Mutating a nanobody against a sulfur carrier protein

The target is the molybdopterin synthase sulfur carrier subunit from Actinomycetes: MEPVRVRLFAAAREAAGTSETTAEVATLGDLLDDLMRRYEDLGPVLTRCSVLLDGTRTTDRATVIPAGGTVDVLPPFAGG

The starting nanobody, numbered sequentially along its chain, is: QVQLQESGGGLVQAGGSLRLSCAASGGTSSLFAMAWFRQAPGKAREFAAGIIILVGYKDYEDSVKGRFTISRDNAKNTMYLQMNSLKPEDTAVYYCAAVSEDDYDGYSPLSDFTYWGKGTQVTVSS

Predicted complex (target, then binder):
Amino acid sequence: MEPVRVRLFAAAREAAGTSETTAEVATLGDLLDDLMRRYEDLGPVLTRCSVLLDGTRTTDRATVIPAGGTVDVLPPFAGG
Amino acid sequence: QVQLQESGGGLVQAGGSLRLSCAASGGTSSLFAMAWFRQAPGKAREFAAGIIILVGYKDYEDSVKGRFTISRDNAKNTMYLQMNSLKPEDTAVYYCAAVSEDDYDGYSPLSDFTYWGKGTQVTVSS
């Protein structure tokens, strides 16, 4: 299974200390849990972030991430 | 130093359309987001529409969704706002704004954006 590509922007990038990482996960919820486990400072920032799955804003933790999909993590745009 | 220049404002009848442009120049390679804010007489400056440059993600204030479309021409470093079905309440000075990734944290919209144009007046008559 191809890993999920994760791109981290702005405050999320700063909190993680990297602009990009990968994960082998099946759902959005598992991805978020994986990121918070790997990056201690990312948790508080993630609660405010918009998450895009292949360019589409996605909020449901049960959403399946296609193999090789791209997830973008963005701080809220202009007040949420 | 990024410099922003708005154009395309004017007087238009309700139901009409205008297209605003914002040309960016200077050190634009570090820009993360651009946005349009608007300030109606006697009101606070408020977010209208924004775009995250690298990913193309767009967001709109609820009162303009479906009527306004933001876009960007990366080759020209120019952002556009297509405003359709204009209403008298859309009357405002419209400001182009931009911010680098290092300055953007998402806590306060007006304080996150560090580069501002001078604004362009849009007046919608009934």
């Amino acid at each position: 299974m191809e890993p999920v590509r994760v791109r981290l922007f702005a405050a999320a990038r700063e909190a993680a200390g990297t602009s990009e990482t990968t994960a082998e996960v099946a759902t959005l919820g598992d991805l978020l849990d994986d990121l918070m486990r790997r990056y201690e400072d990312l948790g508080p920032v993630l609660t405010r972030c918009s998450v895009l799955l292949d360019g589409t804003r996605t909020t449901d933790r049960a959403t399946v991430i296609p193999a090789g999909g791209t997830v973008d993590v963005l701080p809220p745009f202009a007040g949420g | 130093q990024v410099q922003l220049q708005e154009s395309g404002g004017g007087l238009v009848q309700a139901g009409g359309s205008l297209r605003l442009s914002c040309a960016a120049s200077g050190g634009t390679s570090s820009l993360f987001a651009m946005a349009w804010f608007r300030q109606a007489p006697g009101k606070a400056r408020e977010f209208a529409a924004g775009i995250i440059i690298l990913v193309g993600y767009k967001d709109y204030e609820d009162s303009v969704k479906g009527r306004f479309t933001i876009s960007r021409d990366n080759a020209k470093n120019t952002m556009y706002l297509q405003m359709n079905s204009l209403k008298p309440e859309d009357t405002a000075v419209y400001y182009c704004a931009a911010v680098s990734e290092d300055d953007y944290d998402g806590y306060s919209p007006l304080s996150d954006f560090t580069y501002w144009g001078k604004g362009t007046q849009v007046t919608v008559s009934s």

All structures and effects on binding here come from computer prediction, not laboratory measurement.

1. Is the candidate with p.Ile51Phe and p.Ile52Glu a worse binder than the starting design? Yes, it is predicted to be worse. In CDR2, Ile52 rests against target Phe77 and Ile51 grazes it, but the candidate cannot be placed reliably. A charged glutamate may suit that aromatic ring poorly, though neither mutation is tested alone.

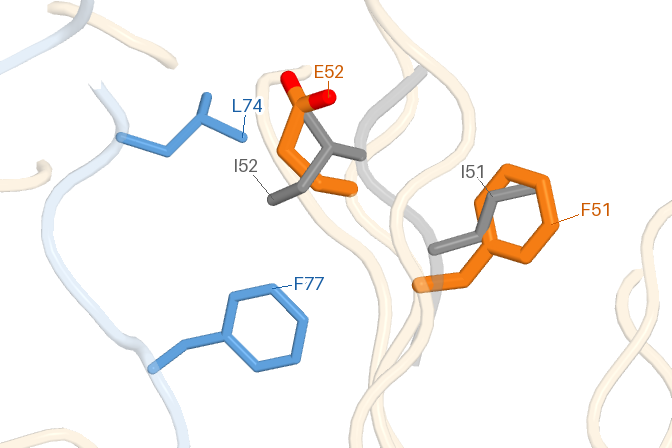
Binder mutations p.Ile51Phe and p.Ile52Glu near target Leu74 and Phe77, with old side chains gray, new ones orange and target residues blue. These views use one predicted model apiece and draw its polar contacts as dashes; a bond that most other predictions lack is treated as absent in the text.

2. Would I regret ordering p.Ala33Leu, p.Tyr57Trp, p.Glu101Tyr and p.Gly106Phe together? Probably; predicted binding gets far worse, and no dependable complex emerges. In the parent, Ala33 meets target Phe77, Tyr57 meets target Leu52, Arg57 and Leu74, and Gly106 skims the surface. All three grow, while Glu101 gives up the charge behind its salt bridge to target Arg13. Any of these could be responsible.

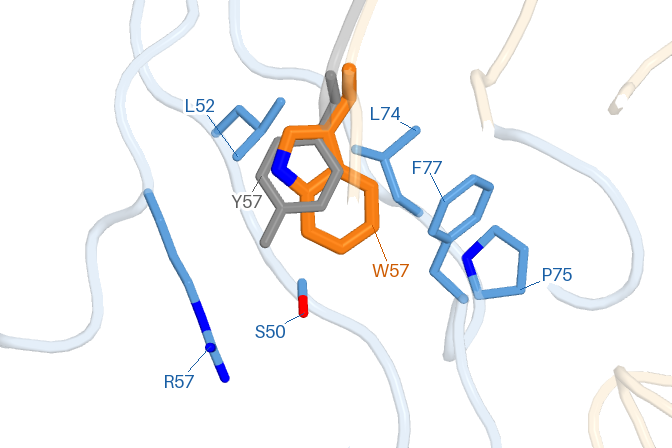
Binder mutation p.Tyr57Trp with target Leu52, Arg57, Leu74 and their neighbors.

3. Does p.Val55Ile improve, impair or maintain binding? It likely improves it, and this candidate becomes the parent. Val55 in CDR2 lies against target Phe9 and Leu74. Isoleucine keeps Phe9 and reaches Asp72, while binder Ile52 picks up Leu74, although binder Phe47 loses target Phe77. An extra carbon seems to fit this largely hydrophobic strand surface better.

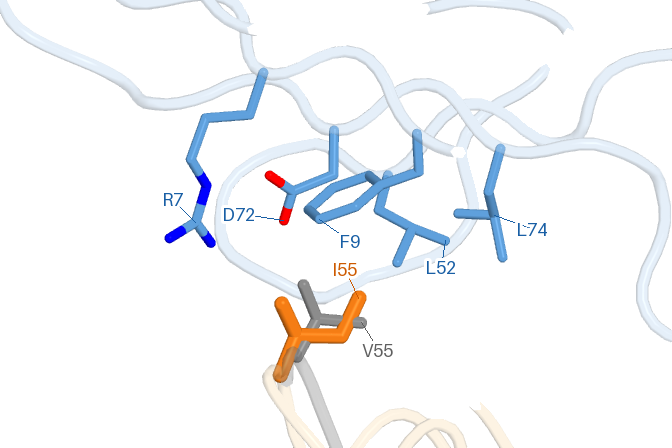
Binder mutation p.Val55Ile with target Phe9, Asp72, Leu74 and their neighbors.

4. How would binding shift with p.Leu54Arg and p.Tyr104Asn? It would likely weaken sharply. Leu54 touches target Phe9, whereas arginine finds no lasting partner. Tyr104 in CDR3 sits against target Pro75 and Phe77 and hydrogen-bonds to that loop's backbone; asparagine reaches only target Ala10, and the nanobody settles differently. Losing nonpolar contact at both sites is a plausible cause.

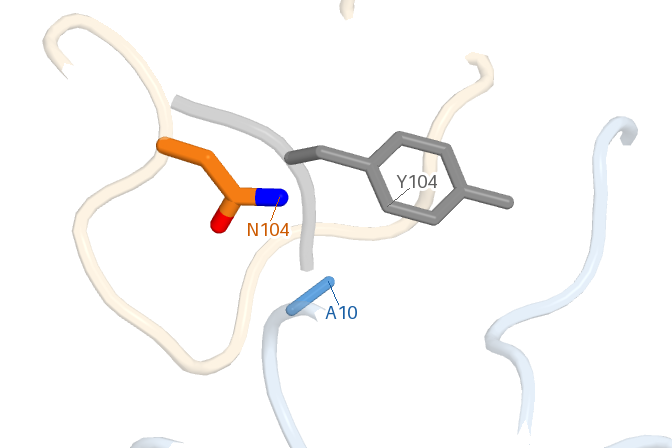
Binder mutation p.Tyr104Asn beside target Ala10, with the parent overlaid on the candidate.

5. Would p.Ile55Trp hurt the nanobody's grip? Yes, it is expected to weaken it greatly. Ile55 fits against target Phe9 and Asp72, but with tryptophan the binding arrangement becomes uncertain. The site apparently accommodates the small step from valine to isoleucine, but not a bulky double ring.

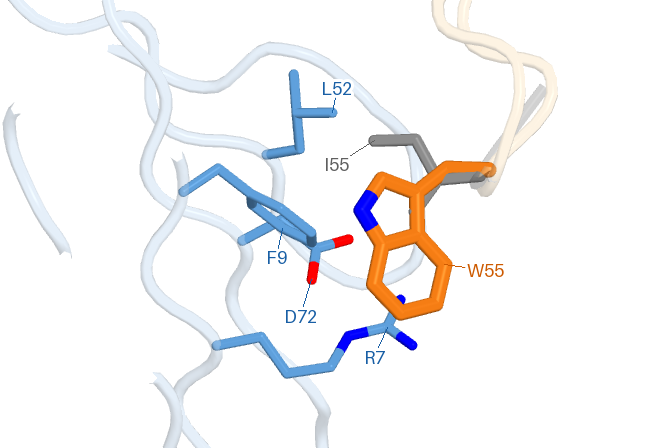
Binder mutation p.Ile55Trp, overlaid on the parent complex, near target Arg7, Phe9, Leu52 and Asp72.

6. Honestly, is p.Ile51Met with p.Ile55Trp bad news for binding? Yes, predicted binding suffers badly, again without a trustworthy placement. Ile51 only brushes target Phe77, and flexible methionine there brings no rescue. Tryptophan at binder position 55 is enough to produce this result by itself, so we learn little about methionine.

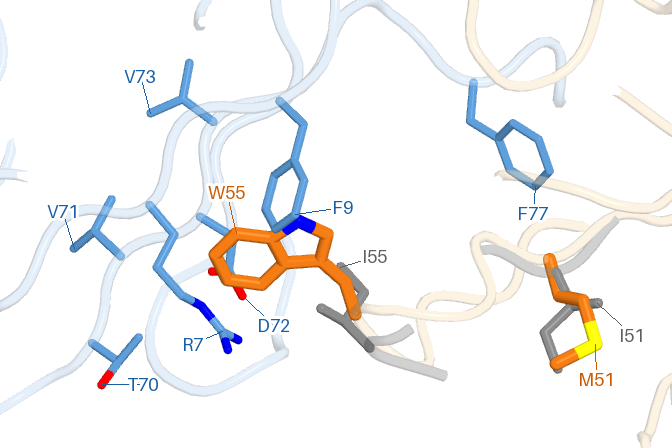
Binder mutations p.Ile51Met and p.Ile55Trp, overlaid on the parent complex, with target residues including Phe9, Asp72 and Phe77.

7. Is the candidate with p.Ser100Asp and p.Tyr104Phe worse than the parent? No, it is predicted to bind better, and both mutations carry forward. Binder position 100 makes no consistent contact either way. Phe104 loses tyrosine's hydrogen bonds to the target Pro76 and Phe77 backbone, but keeps Pro75 and Phe77, adds Ala10 and forms a backbone hydrogen bond with Ala11. Binder Phe47 and Phe113 also close in on target Phe77. The ring seems to matter more than the hydroxyl, though Asp100 may contribute indirectly.

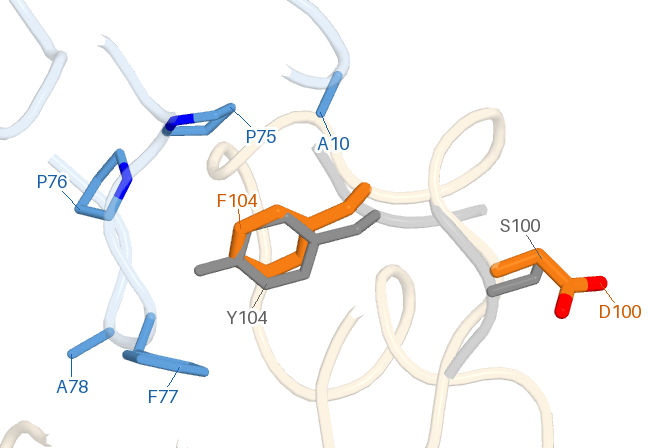
Binder mutations p.Ser100Asp and p.Tyr104Phe with target Ala10 and Pro75 through Ala78.

8. Is p.Gly106Trp an order I'd regret? Probably; modelled binding falls steeply, with no convincing complex. The backbone of Gly106 in CDR3 hydrogen-bonds to target Arg48 and Gly80. Such a close approach may leave no room for a side chain, or require a bend that glycine makes most easily.

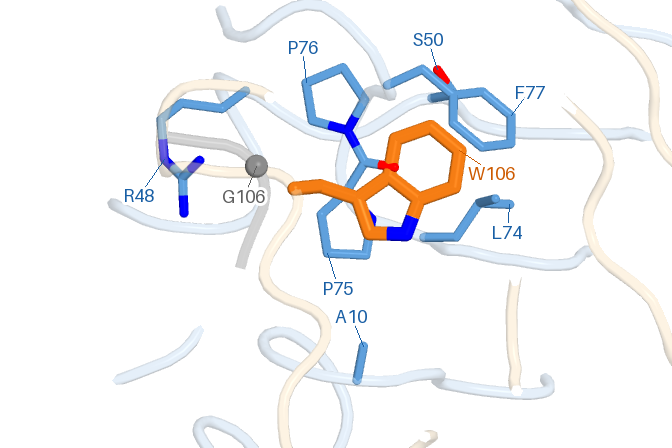
Binder mutation p.Gly106Trp, overlaid on the parent complex, near target Arg48, Pro75, Pro76 and Phe77.

9. Do p.Asp102Thr and p.Gly106Val together improve, impair or maintain binding? They likely impair it severely. Asp102 forms a salt bridge with target Arg13, which neutral threonine merely grazes. Val106 trades glycine's hydrogen bonds for contact with target Glu14, and the nanobody repositions, pulling Phe104 off target Pro75 and Phe77. Both the lost charge and the added bulk could matter.

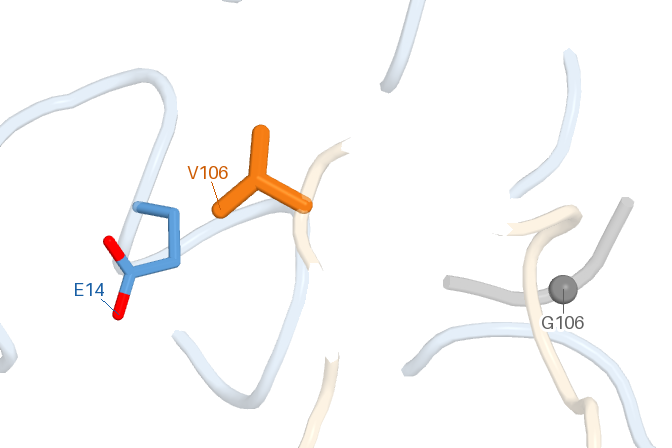
Binder mutation p.Gly106Val beside target Glu14, with the parent overlaid on the candidate.

10. What happens to binding with p.Ile55Gly, p.Asp102Glu, p.Asp105Asn and p.Tyr107Ile? It would likely become much weaker. Gly55 swaps isoleucine's contact with target Asp72 for a backbone hydrogen bond to Thr56. Glu102 misses the salt bridge to target Arg13 despite keeping its charge. Asn105 hydrogen-bonds to target Arg13 instead of Arg48, and Ile107 loses Arg48 too. The nanobody sits differently overall, so no single mutation can be blamed.

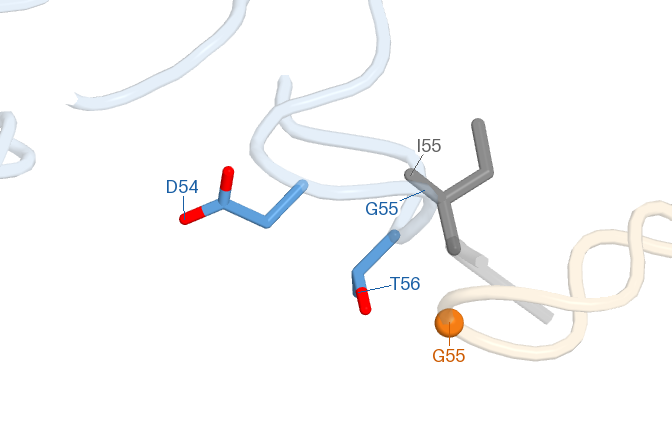
Binder mutation p.Ile55Gly near target Asp54, Gly55 and Thr56, with the parent overlaid on the candidate.

11. Would p.Ile52Val, p.Leu54Val, p.Asp105Thr and p.Tyr107Arg loosen the grip? No, they are predicted to improve it, and all four enter the parent. Val52 keeps target Leu74 and Phe77, and Val54, like leucine, just skims target Phe9. Thr105 retains the backbone hydrogen bond to target Arg48, an interaction that needs no acidic side chain. Arg107 lies along Arg48 as tyrosine did, despite their matching charges, and binder Tyr57 loses target Phe77. These contacts do not explain the gain.

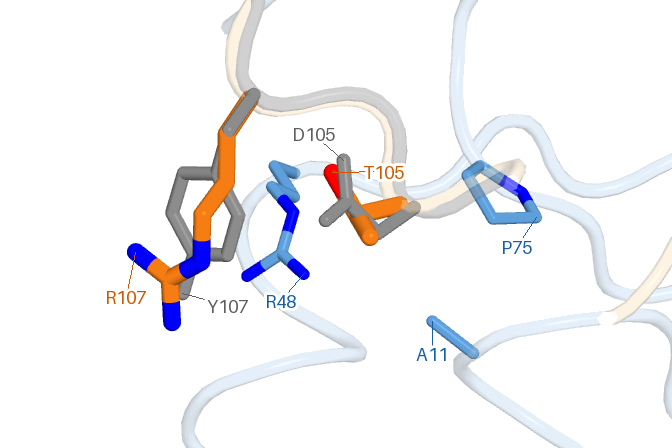
Binder mutations p.Asp105Thr and p.Tyr107Arg near target Ala11, Arg48 and Pro75.

12. Frankly, does p.Pro109Met spell trouble? Yes, predicted binding suffers. Pro109 in CDR3 lightly brushes target Phe77, Ala78 and Gly79, while methionine makes fuller contact with Phe77 and Ala78. That added contact does not account for a decline; perhaps proline's rigidity helps hold the binder loop in shape.

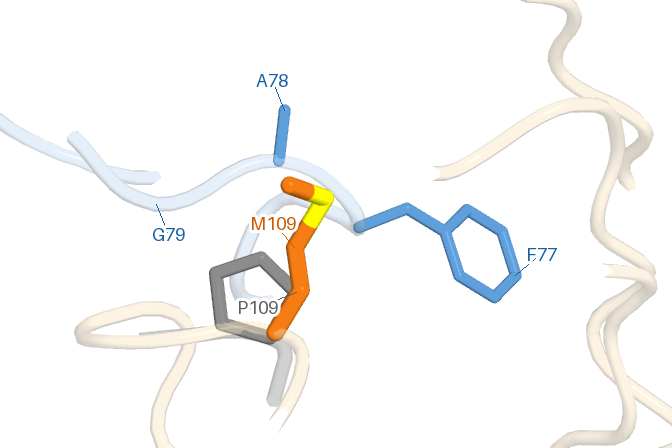
Binder mutation p.Pro109Met with target Phe77, Ala78 and Gly79.

13. Is the candidate with p.Gly50Arg and p.Phe113Tyr a poorer binder? Yes, far poorer in the prediction, which cannot settle how it docks. Gly50 in CDR2 sits at the edge of target Phe77, and Phe113 in CDR3 leans on the same ring. A long charged chain or an added hydroxyl could each disturb this nonpolar enclosure.

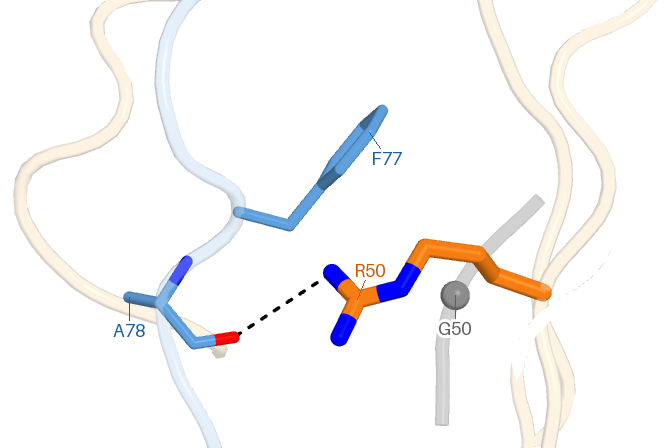
Binder mutation p.Gly50Arg near target Phe77 and Ala78.

14. Would I be sorry to order p.Phe104Val with p.Pro109Tyr? Probably; binding is expected to be much worse. Val104 only grazes target Ala10, giving up phenylalanine's hold on Pro75 and Phe77. Tyr109 makes firmer contact than proline along the target's tail, at Pro76, Ala78 and Gly79, but binder Thr105 and Arg107 let go of target Arg48. Valine may be too small to replace the ring, though losing proline could also hurt.

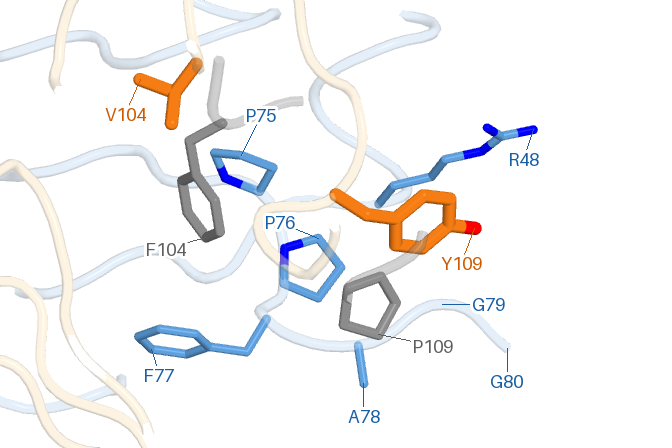
Binder mutations p.Phe104Val and p.Pro109Tyr near target Arg48 and Pro75 through Gly80, with the parent overlaid on the candidate.

15. Does p.Ile53Leu improve, impair or maintain binding? It likely maintains it, and the parent stays unchanged. Neither side chain at this CDR2 position engages the target consistently, so exchanging similar hydrophobic residues presumably alters little.

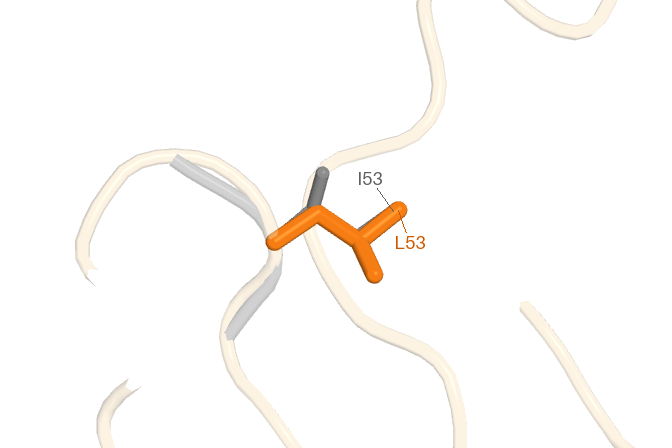
Binder mutation p.Ile53Leu, with no target residue close enough to draw.

16. How would binding respond to p.Gly50Asn and p.Pro109Glu? It would likely drop substantially, and the complex is too uncertain to read. Both original residues lie at the margin of target Phe77. The replacements bring bulk and polarity toward that ring and remove proline's constraint, and either could be the problem.

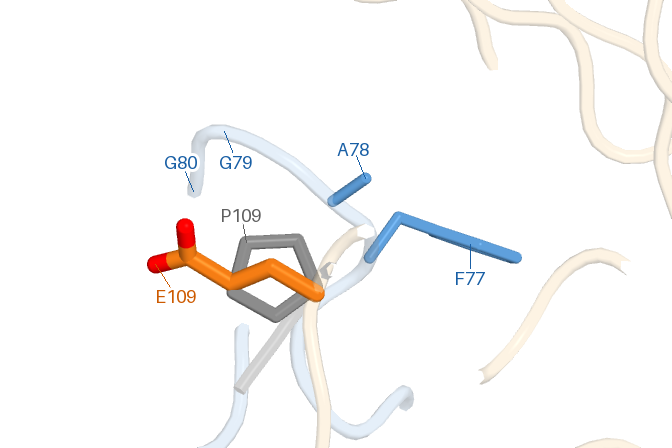
Binder mutation p.Pro109Glu near target Phe77 through Gly80.

The best design comes from candidate 11 and carries p.Ile52Val, p.Leu54Val, p.Val55Ile, p.Ser100Asp, p.Tyr104Phe, p.Asp105Thr and p.Tyr107Arg. It is predicted to bind far better than the start, with a confidently modelled interface.

Its sequence is: QVQLQESGGGLVQAGGSLRLSCAASGGTSSLFAMAWFRQAPGKAREFAAGIVIVIGYKDYEDSVKGRFTISRDNAKNTMYLQMNSLKPEDTAVYYCAAVDEDDFTGRSPLSDFTYWGKGTQVTVSS

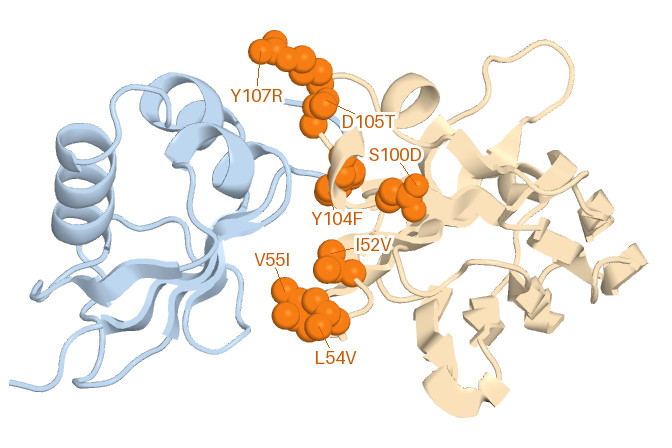
The final complex, with the target pale blue, the binder pale orange and side chains that differ from the start as orange spheres.

For this target, the predictions favor a snug, mostly nonpolar enclosure around Phe77, built from binder Ala33, Phe47, Val52, Phe104 and Phe113, with Asp59 alongside. Binder position 104 does best with an aromatic ring spanning target Ala10, Pro75 and Phe77. On the target's strands, they favor isoleucine at binder position 55, with Phe32 sharing target Phe9 and Tyr57 covering target Leu52.

The favored polar contacts are salt bridges from binder Glu101 and Asp102 to target Arg13, and a backbone hydrogen bond from binder position 105 to target Arg48, beside which tyrosine or arginine can sit at binder position 107.

The clearest things to avoid in the binder are tryptophan at 55 or 106 and methionine in place of Pro109. Other replacements of Gly106 and Pro109, any side chain at Gly50, small residues at 104 and new charges near target Phe77 also look unfavorable, although that evidence comes from combined mutations.